Redesigning a minibinder for a bacterial integron gene cassette protein

The binder covers a surface of beta strands and flanking loops on its target, a bacterial integron gene cassette protein. Aromatic and aliphatic side chains lie there among serines, a histidine and several charged residues, most of them basic.

Target sequence: MAIRKKKRRKITVNKRPFTWWVSDDKDSPDIVLRVFSEDKKFIVSYHLNQSDAQRFLIVLGKEFPGLVNAGSGWMRVQCPKWESDSTITPANVRQLIKWCLFEERPLIQLNWKGEIVEEKKQISAESVQE

Starting binder, 65 residues: HEDDQFMRLMIEFFQENIDDMTDDQLEFFLDFMEEFTSMSDSERARLDYDQYKEEFKREFFPLGQ

All structures and effects on binding described here are computational predictions, not measurements. The binder meets the target mainly through helices 1 and 2. Each variant makes one or two replacements in the incumbent, the best binder so far.

1. D3->P and R44->L replace residues in helices 1 and 3 that both rest on target W112. D3 forms a salt bridge with target K113, while R44 puts a like charge near it. This variant is predicted to perform on par with the incumbent, which stays. Neither new residue keeps a steady contact, so relief of repulsion may offset the lost interactions.

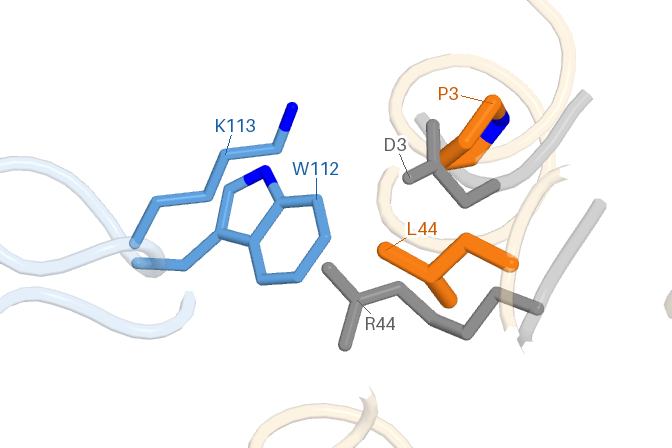
D3->P and R44->L beside target W112 and K113, with old side chains gray, new ones orange and target residues blue. Dashes in these pictures mark polar contacts in a single prediction; a bond that most other predictions lack is treated as absent in the text.

2. L30->Q changes a helix 2 leucine that touches target W21, R34 and L60. In the model, the binder holds on more tightly than the incumbent, and Q30 is carried forward. Glutamine still lies against target R34 and adds a hydrogen bond to target S45, suggesting that an amide suits this partly polar spot.

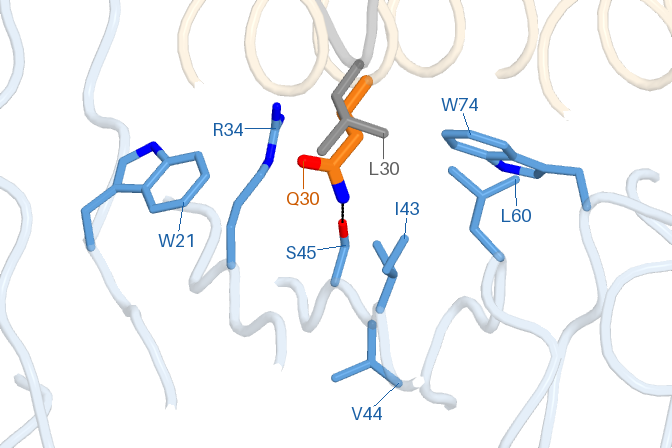
L30->Q among target W21, R34, S45 and L60.

3. E34->D and S38->A both fall in helix 2. E34 pairs with target R34, hydrogen-bonds to target S45 and H47 and touches target W74; S38 has no steady contact. This form is predicted to grip more tightly, and both replacements are kept. D34 retains the salt bridge and the H47 bond with a shorter, less flexible side chain, while alanine may stabilize the helix. Either could be responsible.

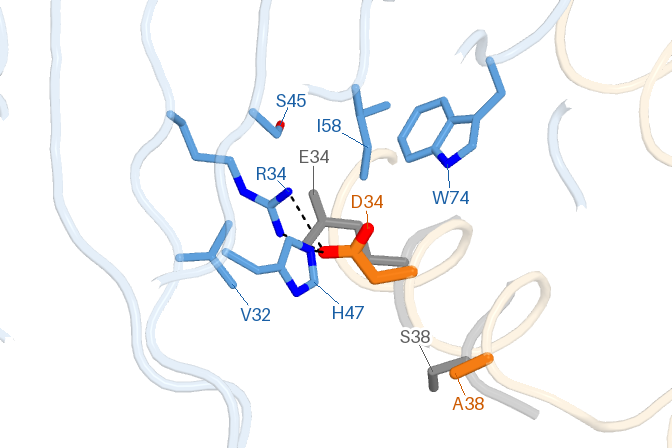
E34->D and S38->A, with target R34, S45, H47 and W74.

4. D34->Y replaces the partner of target R34 and H47, and T37->Y enlarges a helix 2 residue resting on target W112. The binder is expected to bind far less avidly than the incumbent. Y37 reaches target F56, W74 and R76, but Y34 forms no salt bridge and binder Q30 loses its hydrogen bond. The added aromatic contact apparently cannot repay those losses.

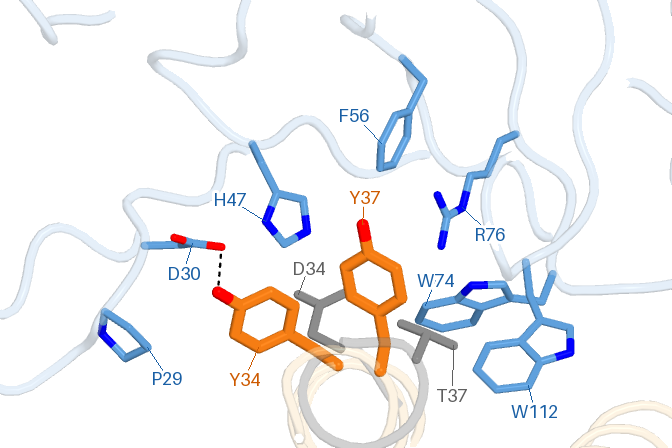
D34->Y and T37->Y near target H47, F56, W74, R76 and W112.

5. Q15->F removes a helix 1 hydrogen bond to the backbone of target G71, and E59->D shortens a helix 4 residue with no steady contact. The computed result is far worse than the incumbent's. The binder cannot be placed reliably, so there are no new contacts to explain why.

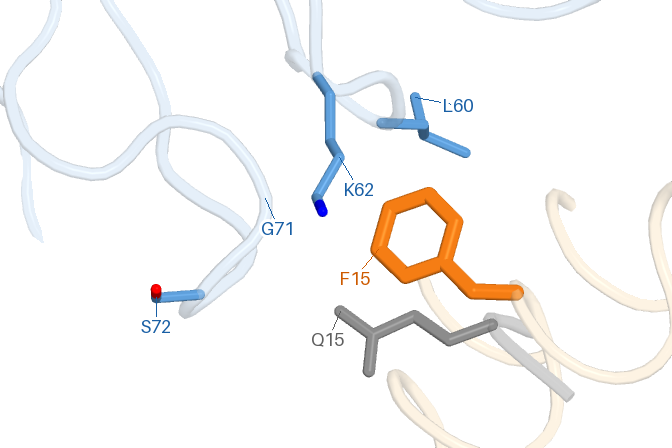
Q15->F beside target K62, G71 and S72.

6. Q30->H replaces the glutamine that bonds to target S45 and touches target R34 and W74. R44->Q neutralizes the arginine beside target W112 and K113. The variant is predicted to perform far worse than the incumbent. H30 keeps only the R34 contact, and Q44 hardly reaches the target. A rigid ring may be a poor substitute for the flexible amide, though either replacement could be at fault.

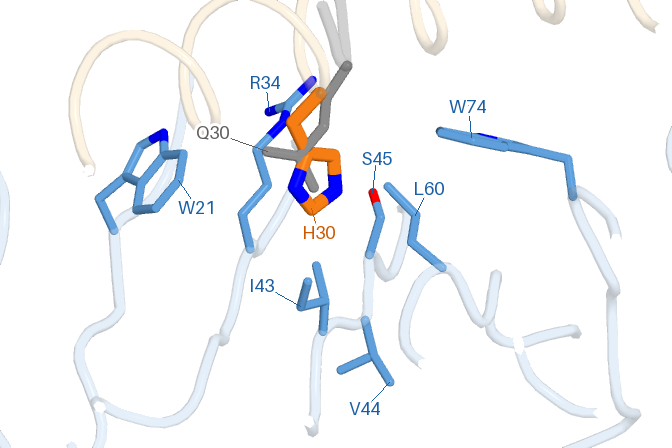
Q30->H among target R34, S45 and W74.

7. E27->D shortens a helix 2 glutamate that pairs with target R8 and lies against target W21. The modelled binder holds on far more loosely than the incumbent. D27 still touches W21 but pairs with target K6 instead, while binder F29 and Q30 lose contact with target L60 and W74, respectively. Glutamate's reach therefore seems to matter, since the charge is unchanged.

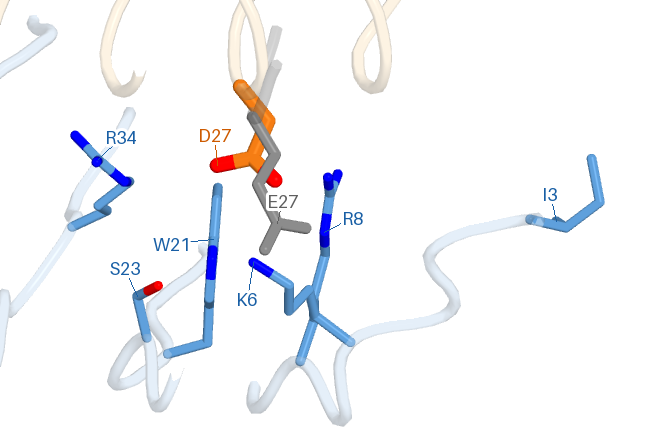
E27->D with target K6, R8 and W21.

8. Q30->L and D34->E restore the starting residues at positions now hydrogen-bonded to target S45 and H47, respectively. This form is predicted to grip less tightly than the incumbent. E34 keeps aspartate's partners, whereas L30 touches target W21, R34, L60 and W74 without bonding to S45. That points tentatively to the leucine, in agreement with variant 2.

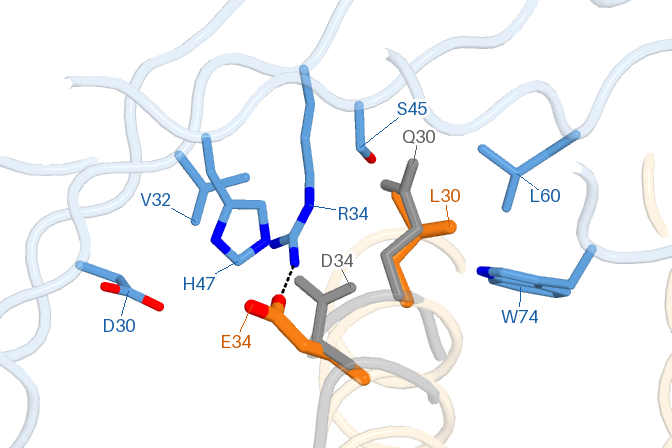
Q30->L and D34->E beside target R34, S45, H47 and L60.

9. F29->R puts a charge in helix 2 where a ring rests on target L60 and W74. Binding is expected to be far less avid than the incumbent's. R29 keeps both contacts and bonds to the L60 backbone, but binder F14 comes away from target I43 and L60. The ring probably helps organize this hydrophobic cluster.

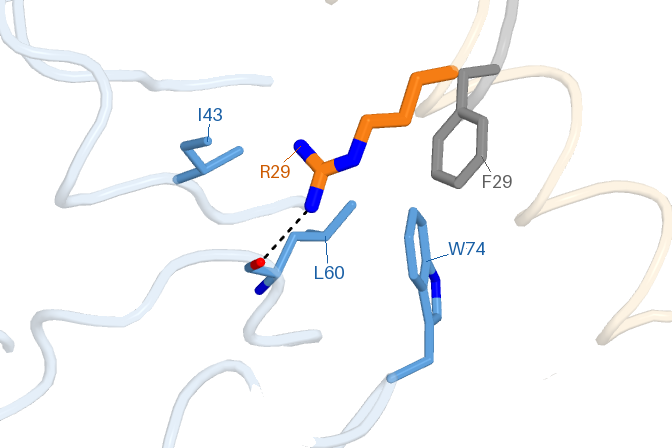
F29->R near target I43, L60 and W74.

10. I18->V trims a helix 1 residue touching target K40 and I43, and D31->R reverses a helix 2 charge paired with target R34. The prediction is better than the incumbent's, and both replacements are carried forward. V18 keeps the K40 contact, and R31 pairs with target D25 despite the nearby positive R34. Binder E27 gains a hydrogen bond to target W21, while Q30 loses its bond to target S45, which is evidently dispensable here. The new salt bridge may help, but valine's share is unknown.

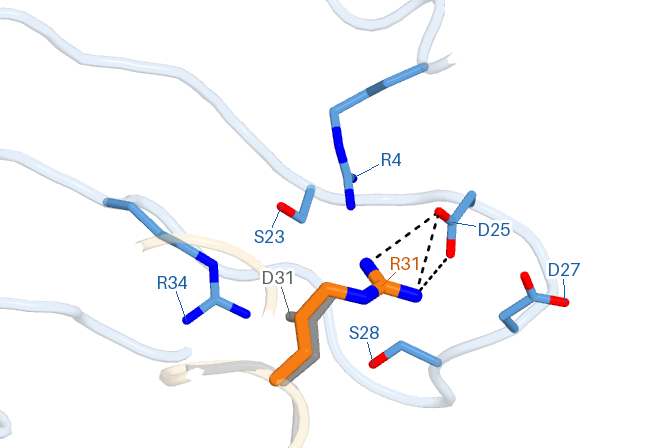
D31->R with target D25 and R34.

11. F14->Y adds a hydroxyl to the helix 1 ring on target I43 and L60, and R31->K changes the partner of target D25. The variant is predicted to perform worse than the incumbent. Both new residues keep those contacts, but binder V18 and M21 lose hold of target K40. The hydroxyl may nudge helix 1, or lysine may imitate arginine imperfectly.

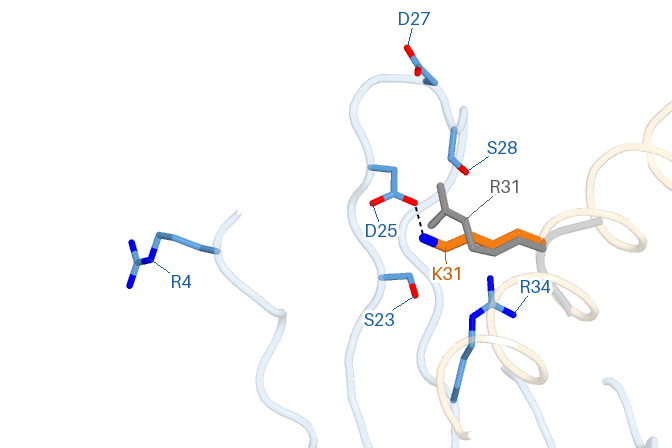
R31->K beside target D25 and R34.

12. V18->Y places a large ring where valine touches target K40. In the model, the binder holds on far more loosely than the incumbent. Y18 keeps that contact and adds target F36 and I43, so the contacts alone do not explain the drop. The site may simply be too cramped.

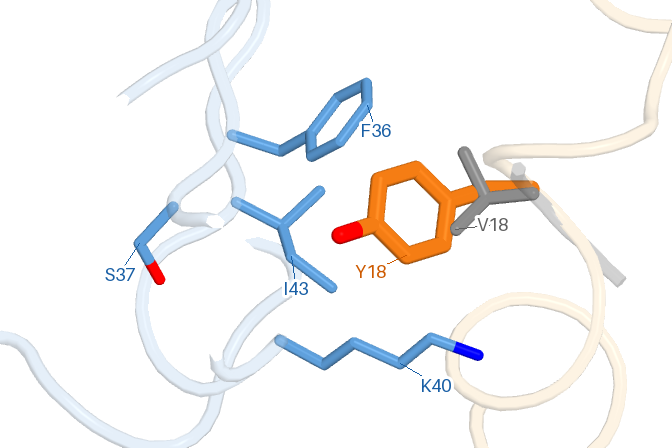
V18->Y near target F36, K40 and I43, with the old binder laid onto the new pose.

13. Q30->F and D34->Y replace the glutamine on target R34 and W74 and the aspartate bonded to target R34 and H47. This form is predicted to grip far less tightly than the incumbent. F30 touches target W21 and R34, Y34 only grazes the surface, and the binder shifts, separating its D3 and D4 from target W112. The rings together are probably too bulky.

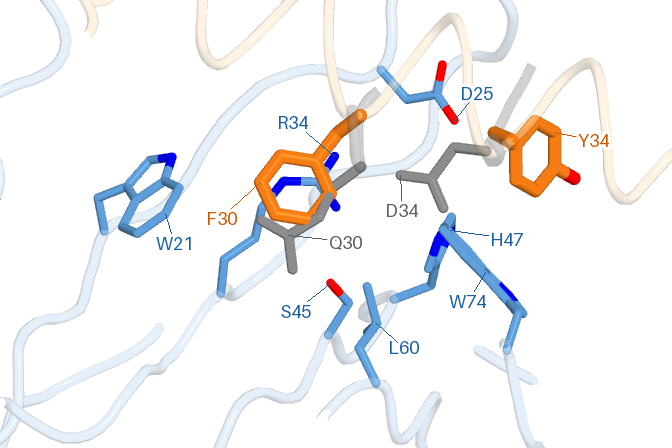
Q30->F and D34->Y among target W21, R34, H47 and W74.

14. Q30->N shortens the amide on target R34 and W74, while D34->E lengthens the acid on target R34 and H47. The binder is expected to bind less avidly than the incumbent. Its pose shifts and both residues leave R34: N30 keeps only W74, and E34 turns to target W74 and R76. Length appears to matter even when the functional groups are preserved.

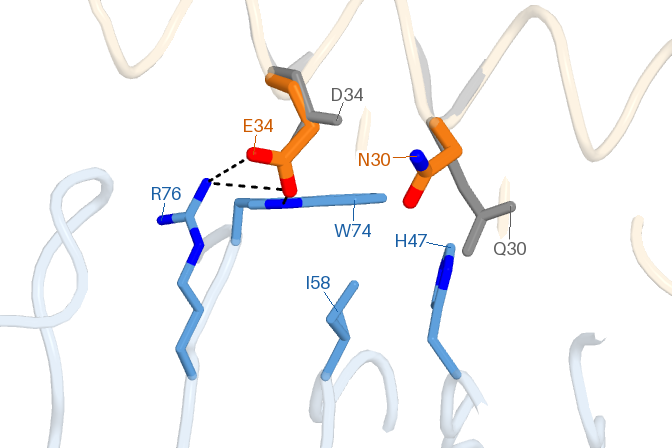
Q30->N and D34->E near target H47, W74 and R76, with the old binder laid onto the new pose.

15. R31->A removes the side chain that pairs with target D25 and sits near target R34. The computed outcome is far worse than the incumbent's. A31 scarcely meets R34, and binder F29 and T37 lose contact with target L60 and W74, respectively. This lone replacement suggests that arginine's salt bridge outweighs its repulsion.

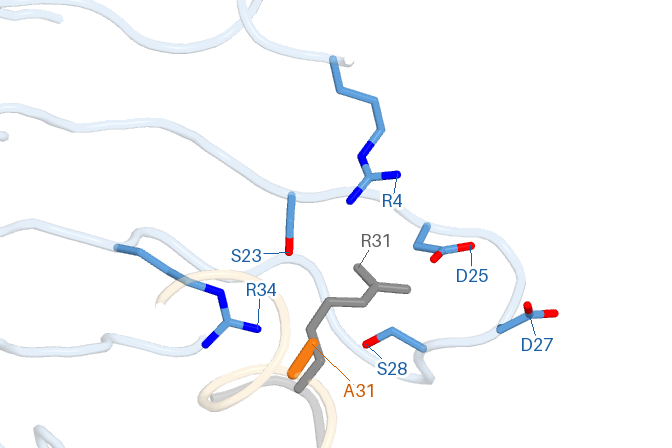
R31->A with target D25 and R34.

16. F29->I exchanges the ring on target L60 for a branched aliphatic side chain. The variant is predicted to perform far worse than the incumbent. I29 touches target W74 instead, the pose shifts, and binder D3 and D4 leave target W112. Alongside variant 9, this suggests that the position needs phenylalanine's shape as well as its hydrophobicity.

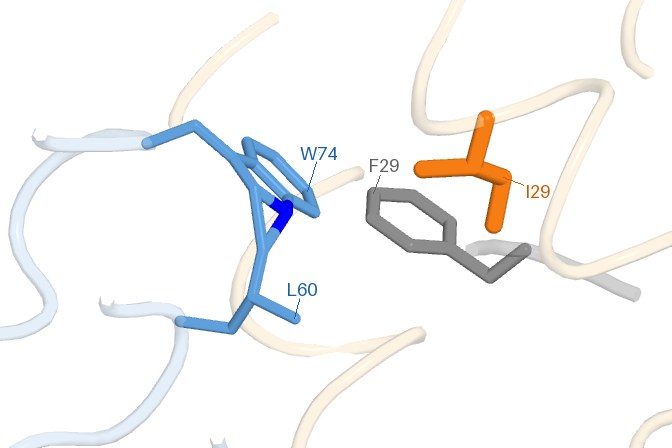
F29->I beside target L60 and W74.

17. D23->W replaces an acid early in helix 2 that touches target R8 and F36, and Q30->L removes the amide on target R34 and W74. The modelled binder holds on more loosely than the incumbent. W23 lies against target R8, T19 and W21, and L30 adds target F36, but binder D24 loses its salt bridge to R8 and binder M21 its backbone bond to target K40. Trading polar links for hydrophobic contact may be the cost, though neither replacement is isolated.

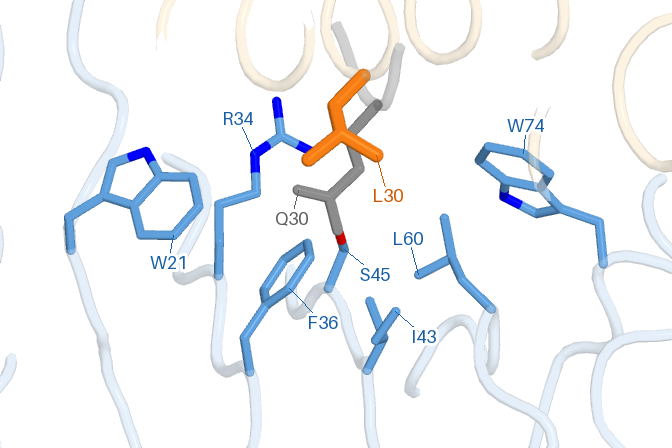
Q30->L among target R34, F36 and W74.

The best design overall is variant 10, which carries I18->V, L30->Q, D31->R, E34->D and S38->A. It is predicted to bind far better than the starting design, and its interface is modelled with confidence.

Final sequence: HEDDQFMRLMIEFFQENVDDMTDDQLEFFQRFMDEFTAMSDSERARLDYDQYKEEFKREFFPLGQ

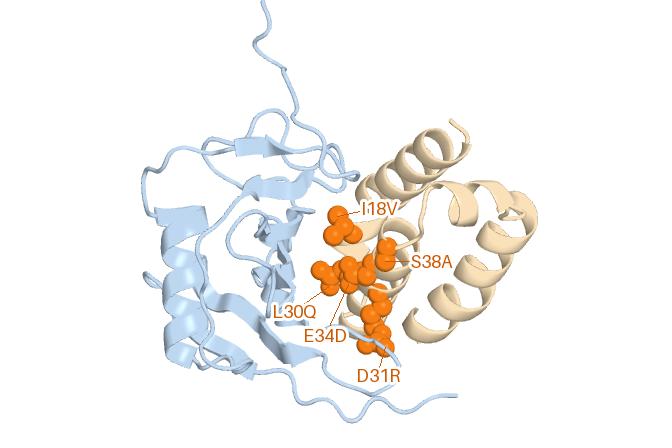
The final complex, with the target pale blue, the binder pale orange and side chains that differ from the start as orange spheres.

Against this target, the predictions favor polar side chains of the proper length along binder helix 2. They prefer glutamate at 27 to reach target R8, glutamine at 30 against target R34 and W74, and arginine at 31 to pair with target D25. Single replacements support each of these. Aspartate at 34, facing target R34 and H47, also appears favored, though it is only ever changed alongside another residue.

They also favor a snug hydrophobic patch, with phenylalanine at binder 29, and probably at 14, against target L60, and a compact side chain at 18 beside target K40. Binder M7, L26, M33 and T37 cover the target's aromatic residues, while D3, D4, Q15 and D24 add polar links, although their individual worth is untested.

The predictions disfavor a bulky ring at binder 18 and, less certainly, rings at 15, 30 and 34. Extra contacts are a poor guide here, since several variants gain them and still fare worse.